# Changing a nanobody against an archaeal putative adenylate kinase

The target was a putative adenylate kinase from Archaea: MFEGMIVICGTPGTGKTTLGRMLERENYEVIHLTDFVKSKKLYTCYDEEFGSYVIDEERMVENLLAKREKVEKPGKPLIVEGIGATLLPKKTVHLCIILTCDPAIIEKRLKGKGYPRMKIERNIEAENLSVILGDALEKFGEEQCVQIDTTDLTKEDLLEKVKKLIRRHLKT

The starting nanobody, numbered sequentially along its chain, was: EVKLVESGGGLVQPGGSLRLSCAASGSLVSFLRMGWYRQTPGKQRDLVADIRPSGSTNYGDSVKGRFTISRDNTKNTVYLQMNSLKPEDTAVYYCYGYRLIDGIYWGQGTQVTVSS

Predicted complex (target, then binder):
């Protein structure tokens, strides 16, 4: 039994959403945080100028915990993927997996998603400065965090690595 | 568009103090972190300090105990109180904010010069 949720975070373009969908196909219970926030309207406002949501953190946490209680099974943790996963209280998280990646690869992926140039540049710099990694380590502590550099991993390699990690934490 | 505007830089003698301000503009702003980086010529930007919405703070090793970051949510402004300034604190100080889905925003920078 896990003592909390498993979170997968990383700068946009590191592969976190793809990993989450692959885990979902493998019958893990996965919440894609951006979709969850949008569908449940877990924001205080929508910034039309930037196309961005201002997340309602308290309601988001409440809704995630309620979802966990409904779906969690022995051996099947709730997995939350998304950049906002570092907003979760430390007590609610068993393991934080931080994906990192070469900024050049992130640039290519974000262009493919149609991100505006300025947004791409800002996220590339965030990866260069390790903003998400640093935030996760400060929030959850080194003992609850595992960094995975995805630069030279195929999607399948990454999936298998993460599945092994999750299984290892199940046994302890 | 979100803008970050710094003020309060200048010339000060060693051992002196300065207070930097960073005002955020634009629509509603929600940052995971707001704070300051600094850059000396020919070097990468180094973290000075940042603060979360919760009030939790983080400092670079070289400024711990001398600098204090704070946040005034009613003015949407972050402050950096810099005490016991040293010549090695001479740099351009950039306000930054990290927004969840937008990435990092930077101010234009404000020069701090610590010299006799």
């Amino acid at each position: 039994m896990f003592e909390g949720m498993i979170v997968i975070c990383g700068t946009p373009g590191t592969g976190k959403t793809t990993l989450g969908r692959m885990l979902e196909r493998e019958n893990y219970e996965v919440i894609h945080l951006t979709d969850f926030v949008k569908s449940k309207k877990l924001y205080t406002c929508y910034d039309e100028e930037f196309g961005s949501y201002v997340i309602d953190e308290e309601r988001m946490v409440e809704n995630l915990l309620a979802k966990r209680e409904k779906v969690e099974k022995p051996g099947k943790p709730l997995i939350v993927e998304g950049i906002g996963a570092t907003l979760l209280p430390k007590k609610t998280v068993h393991l934080c997996i931080i994906l990192t990646c070469d900024p050049a690869i992130i640039e290519k992926r974000l262009k493919g998603k149609g991100y505006p140039r300025m947004k791409i540049e800002r996220n590339i710099e965030a990866e260069n400065l390790s903003v998400i990694l640093g935030d996760a380590l400060e929030k959850f502590g080194e003992e609850q965090c595992v960094q995975i550099d995805t630069t030279d991993l195929t999607k399948e390699d990454l999936l298998e690595k993460v599945k092994k990690l999750i299984r290892r934490h199940l046994k302890t | 568009e979100v803008k970050l505007v710094e003020s309060g830089g200048g010339l000060v003698q060693p051992g002196g103090s300065l207070r930097l301000s960073c005002a955020a503009s634009g629509s509603l702003v929600s940052f995971l972190r707001m704070g300051w980086y600094r850059q000396t010529p020919g070097k990468q930007r180094d973290l000075v300090a940042d603060i979360r919405p919760s009030g939790s703070t983080n400092y670079g090793d070289s400024v711990k105990g001398r600098f204090t970051i704070s946040r005034d949510n009613t003015k949407n402004t972050v402050y950096l109180q810099m005490n016991s300034l040293k010549p090695e604190d001479t740099a351009v100080y950039y306000c930054y904010g990290y927004r969840l889905i937008d990435g990092i925003y930077w101010g234009q920078g404000t020069q701090v010069t610590v010299s006799s």

Every structure and binding outcome here was computed, not measured.

## Step 1: p.Pro53Phe

We began with p.Pro53Phe in CDR2, where proline had no steady target contact. The predicted verdict was destabilizing for binding. Phenylalanine did reach the target's Val54, so the contacts left the loss unexplained; perhaps proline had helped shape the loop.

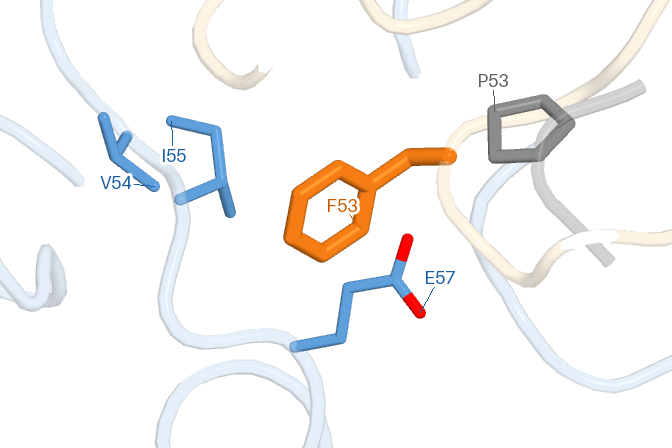
Here is p.Pro53Phe, old side chain gray and new orange, with target Val54, Ile55 and Glu57 in blue. In every panel, a dashed line is a polar contact in that particular model; only those that persist from model to model count as bonds in the text.

## Step 2: p.Arg52Tyr + p.Tyr98Ser

In CDR2, Arg52 had formed salt bridges with target Asp135 and Glu138; in CDR3, Tyr98 had rested against target Ile83, Ala126, Val131 and Ile132. With p.Arg52Tyr + p.Tyr98Ser, predicted binding fell below the parent, our best design so far. Tyr52 met target Leu87, while Ser98 only grazed Ile83. Lost charge pairing, lost hydrophobic packing or both could have been responsible.

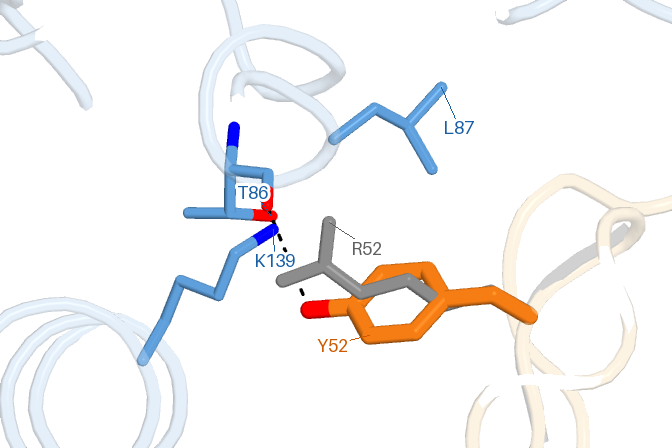
This shows p.Arg52Tyr by target Thr86, Leu87 and Lys139, the old binder overlaid on the new pose.

## Step 3: p.Leu28Asp

Leu28, in CDR1, had only brushed target Asp47. In a word, the prediction for p.Leu28Asp was neutral. Aspartate found no steady partner, and gains and losses elsewhere in CDR1 may have balanced. We kept the parent.

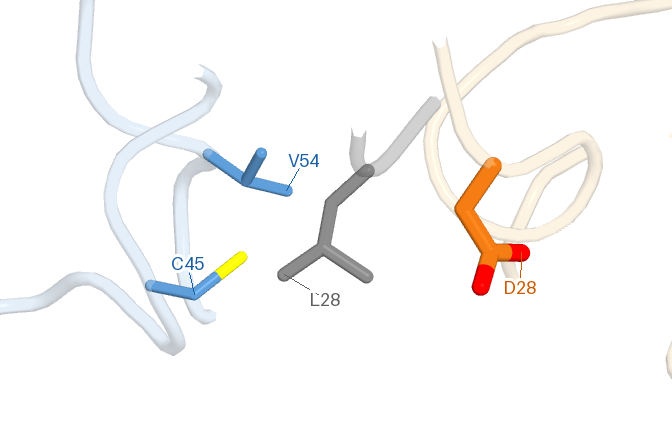
This is p.Leu28Asp near target Cys45 and Val54.

## Step 4: p.Arg99Lys

Arg99, in CDR3, had lightly touched target Phe50 and Ser52. The p.Arg99Lys variant showed essentially unchanged predicted binding. Lysine hydrogen-bonded to target Ser52, but apparently either long, positive side chain served. The parent stayed.

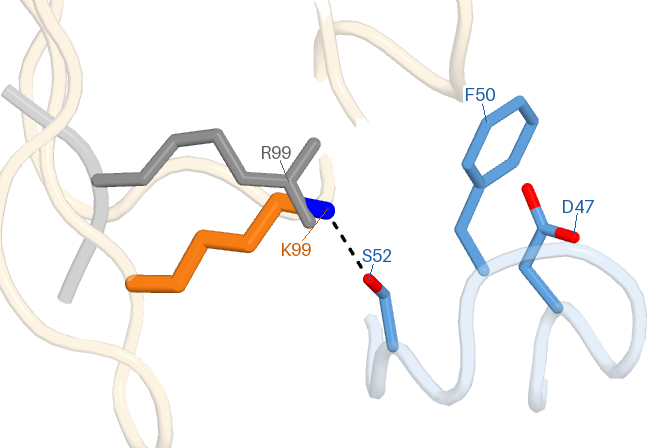
Target Asp47, Phe50 and Ser52 accompany p.Arg99Lys.

## Step 5: p.Asn58Arg + p.Ile101Val

Asn58, in CDR2, had leaned on target Glu138, and the backbone of Ile101, in CDR3, had hydrogen-bonded to target Lys119. Together, p.Asn58Arg + p.Ile101Val made the binder superior in predicted binding, and this became the parent. Arg58 kept the Glu138 contact and reached the backbone of target Gly134, while Val101 settled against target Lys38 and Tyr53. Arginine plausibly suited that acidic neighborhood, but neither change could be credited alone.

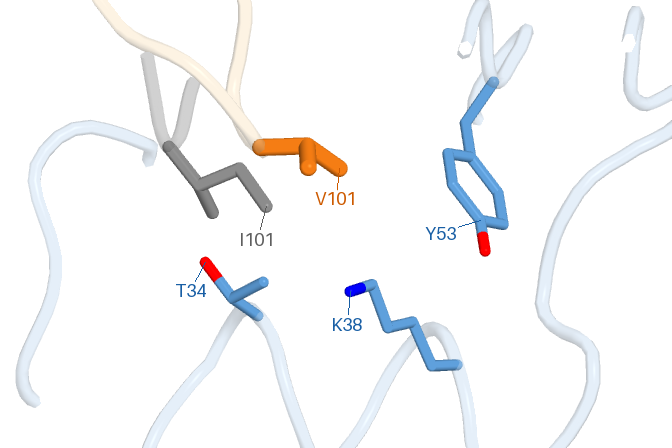
Here is p.Ile101Val by target Thr34, Lys38 and Tyr53, the old binder overlaid on the new pose.

## Step 6: p.Tyr98His

In this parent, Tyr98 lay against target Ile83, Val131 and Ile132 and hydrogen-bonded to Asp135. With p.Tyr98His, the predicted grip loosened sharply. Histidine kept the isoleucines but lost Val131 and the hydrogen bond. Its smaller, more polar ring probably covered this hydrophobic patch poorly.

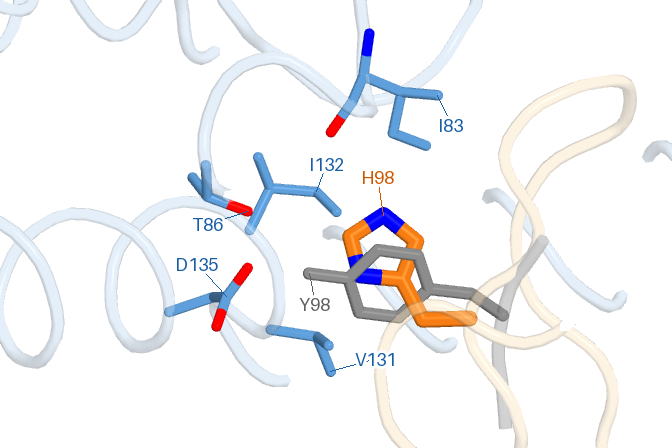
This shows p.Tyr98His among target Ile83, Val131, Ile132 and Asp135.

## Step 7: p.Arg58Leu + p.Gly103Asn

Arg58 had engaged target Gly134 and Glu138, while Gly103, in CDR3, had skimmed target Ile83. The computed verdict on p.Arg58Leu + p.Gly103Asn was strongly destabilizing for binding. No reliable pose emerged, so we could only speculate: leucine's side chain cannot hydrogen-bond, and asparagine may have crowded the loop.

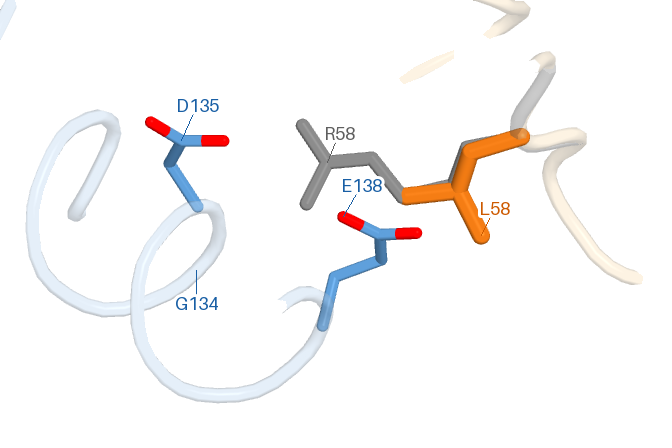
Here p.Arg58Leu is overlaid on the earlier pose, beside target Gly134, Asp135 and Glu138.

## Step 8: p.Tyr98Arg

Next, p.Tyr98Arg replaced the ring that spanned the target's hydrophobic patch and reached Asp135. Predicted binding dropped far below the parent. The model could not place this binder with confidence; burying a charge among hydrophobic side chains was a likely cost.

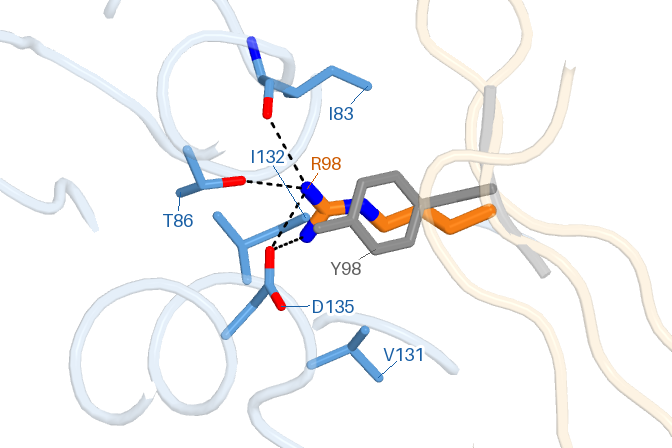
This is p.Tyr98Arg with target Ile83, Val131, Ile132 and Asp135.

## Step 9: p.Arg52Tyr

Now p.Arg52Tyr came alone, removing an arginine paired with target Asp135 and Glu138, though also near the like-charged Lys139. The prediction, in a word, was worse. Tyrosine again met target Leu87, and the binder's Arg58 picked up Asp135. Apparently neither made up for the original salt bridges.

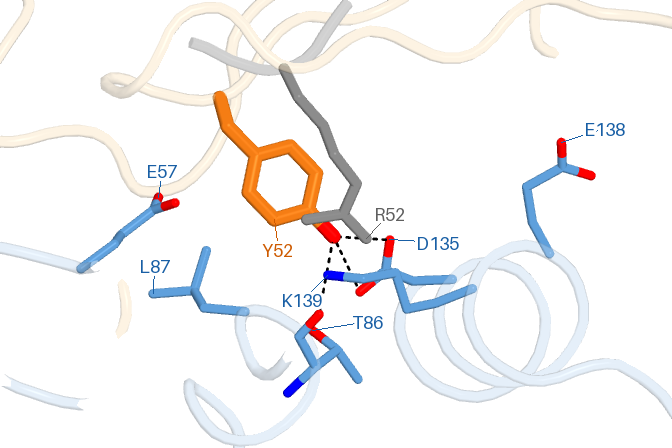
Target Leu87, Asp135, Glu138 and Lys139 surround p.Arg52Tyr.

## Step 10: p.Tyr96Arg + p.Val101Ile

Tyr96, at the base of CDR3, had grazed target Val131, and Val101 had rested on target Lys38 and Tyr53. The p.Tyr96Arg + p.Val101Ile variant showed reduced predicted binding. The pose shifted, leaving Arg96 brushing target Leu129 and Val131, and Ile101 only faintly touching Ile83, Lys119 and Asn123. Either change might have unsettled the fit.

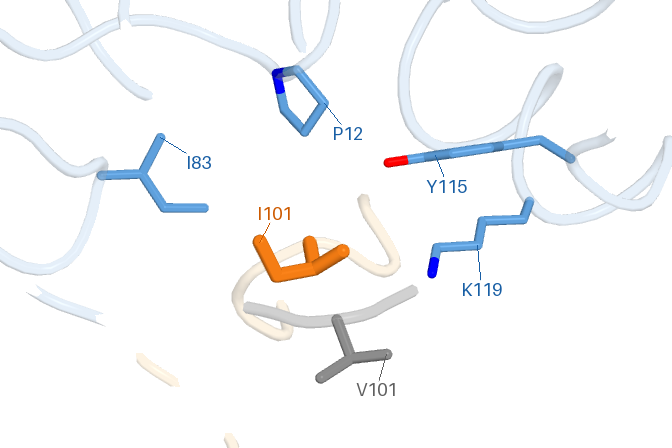
Here is p.Val101Ile near target Ile83, Tyr115 and Lys119, the old binder overlaid on the new pose.

## Step 11: p.Tyr98Arg + p.Gly103Ala

Tyr98 had covered the target's hydrophobic patch, with Gly103 just touching Ile83. In the prediction, p.Tyr98Arg + p.Gly103Ala left the binder far inferior to the parent. In a shifted pose, Ala103 met target Phe50, and Arg98 touched Val131 and formed a salt bridge with Asp135, but lost both target isoleucines. As arginine alone had also fared badly, charge seemed a poor substitute for the ring.

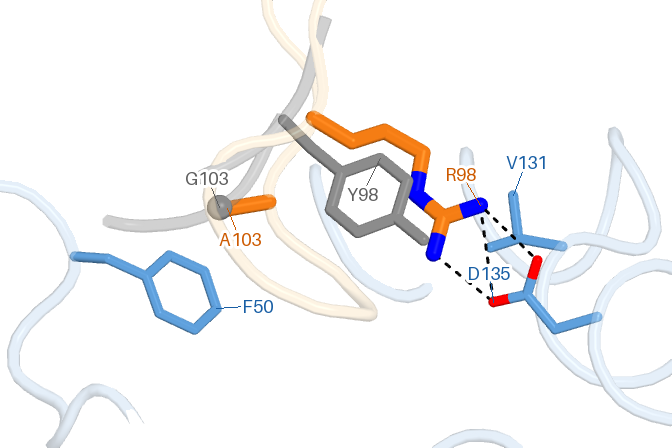
This shows p.Tyr98Arg + p.Gly103Ala by target Phe50, Val131 and Asp135, the old binder overlaid on the new pose.

## Step 12: p.Leu100Val + p.Ile104Glu

In CDR3, Leu100 had nestled among target Leu33, Thr34, Val37 and Ile55. Ile104 had lain against target Ala126 and Ile132, its backbone hydrogen-bonded to Arg122. With p.Leu100Val + p.Ile104Glu, the modelled grip loosened greatly, and no dependable pose remained. Valine may have been too short, or glutamate unwelcome on a hydrophobic surface.

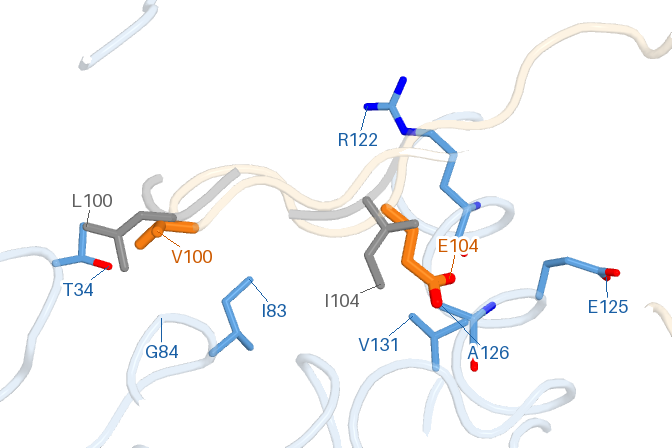
Here p.Leu100Val + p.Ile104Glu is overlaid on the earlier pose, near target Thr34, Ile83, Arg122, Ala126 and Val131.

## Step 13: p.Thr57Ile + p.Leu100Ile

Thr57, in CDR2, had no steady target contact, while Leu100 occupied that cluster around target Leu33. The predicted verdict on p.Thr57Ile + p.Leu100Ile was strongly stabilizing for binding, and we had a new parent. The pose shifted: Ile100 moved onto target Ile83, Ile57 just reached Glu138, and the binder's Ser30 and Phe31 met target Phe50. Branching near the backbone may have reshaped CDR3, though the two changes were never separated.

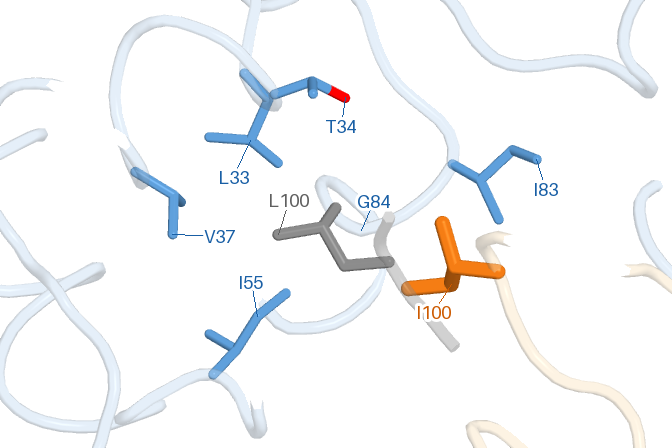
This is p.Leu100Ile with target Leu33, Thr34, Val37, Ile55 and Ile83.

## Step 14: p.Asp102Val

Asp102, in CDR3, had made only glancing contact with target Lys119, Arg122 and Asn123. With p.Asp102Val, predicted binding rose over the parent, and the change was carried forward. Valine packed against target Phe50, and the binder's backbone at 101 and 102 hydrogen-bonded to target Asn123. An aspartate without a salt bridge had probably been costly to shield from water, whereas valine suited the aromatic ring.

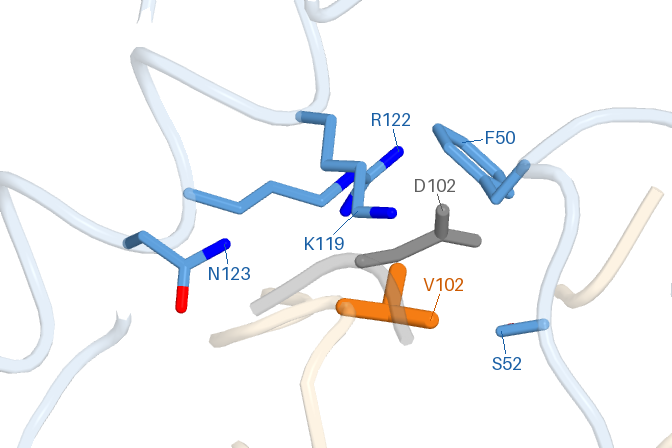
Target Phe50, Lys119, Arg122 and Asn123 frame p.Asp102Val.

## Step 15: p.Arg33Tyr + p.Val101Asp

Arg33, in CDR1, had formed salt bridges with target Asp135 and Glu138, and Val101's backbone had bonded to target Asn123. My word for the predicted result of p.Arg33Tyr + p.Val101Asp was worse. Tyr33 hydrogen-bonded to Asp135; Asp101 kept the backbone bond, bonded to target Ser52 and paired with Lys119. Those gains may not have repaid the lost arginine, although aspartate could have carried its own cost.

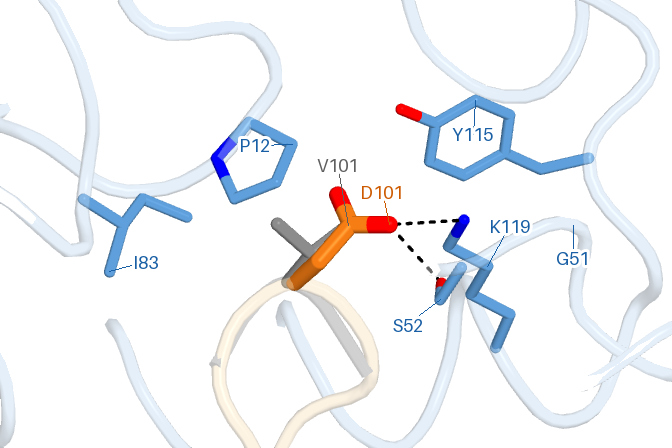
This shows p.Val101Asp near target Ser52, Ile83, Tyr115 and Lys119.

## Step 16: p.Pro53Phe + p.Ser56Tyr

In CDR2, Pro53 still had no steady partner, and Ser56 hydrogen-bonded to target Glu138. The p.Pro53Phe + p.Ser56Tyr variant showed greatly reduced predicted binding. Phe53 found no lasting contact, and Tyr56 lay against target Glu138 and Lys139 without the hydrogen bond. Since p.Pro53Phe had hurt on its own earlier, both changes may have contributed.

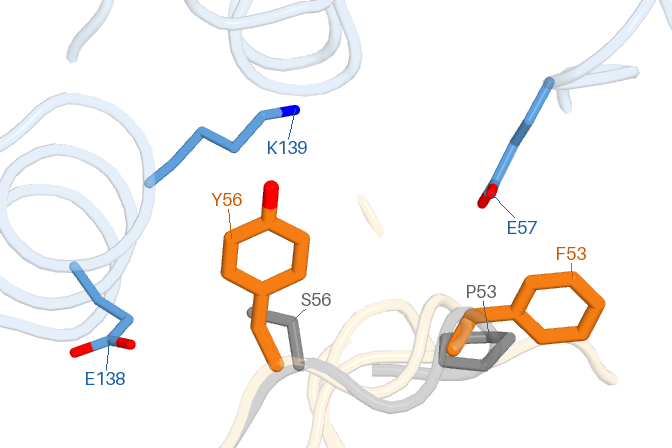
Here is p.Pro53Phe + p.Ser56Tyr beside target Glu57, Glu138 and Lys139.

## The resulting design and what this target wants

The best design came from step 14 and carried p.Thr57Ile + p.Asn58Arg + p.Leu100Ile + p.Ile101Val + p.Asp102Val. Its interface was confidently modelled, and its predicted binding far exceeded that of the start.

Its sequence was: EVKLVESGGGLVQPGGSLRLSCAASGSLVSFLRMGWYRQTPGKQRDLVADIRPSGSIRYGDSVKGRFTISRDNTKNTVYLQMNSLKPEDTAVYYCYGYRIVVGIYWGQGTQVTVSS

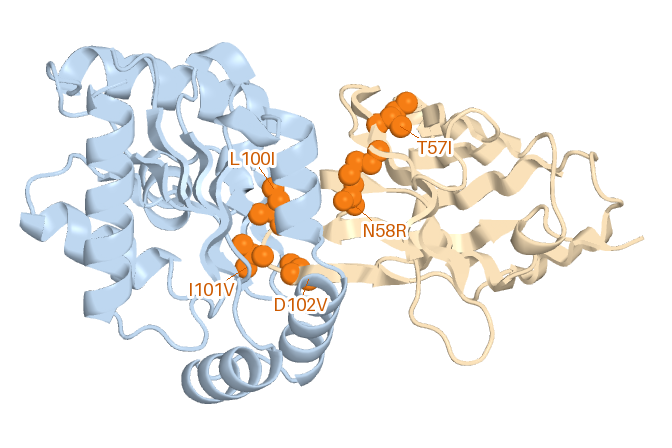
The final complex shows the target in pale blue and the binder in pale orange, with changed side chains as orange spheres.

The predictions favored a hydrophobic CDR3. The clearest preference was for Tyr98 over the target's helical surface at Ala126, Val131 and Ile132. Around it, the binder's Ile100 met target Ile83, Val102 met Phe50, and Ile104 met Ala126 and Val131, while the loop's backbone bonded to target Arg122 and Asn123. Framework Tyr37 and Trp106, never varied, covered target Leu129.

At the target's acidic Asp135 and Glu138, the predictions favored positive and hydrogen-bonding side chains: Arg52 most clearly, with Arg33, Ser56 and Arg58 supported only by paired changes. The binder's positions 28 and 99 tolerated the substitutions tried.

The predictions argued against smaller or charged residues at 98, aspartate at 102, phenylalanine for Pro53, and trading salt-bridging arginines for tyrosine. A new contact seldom helped when an established one was lost with it.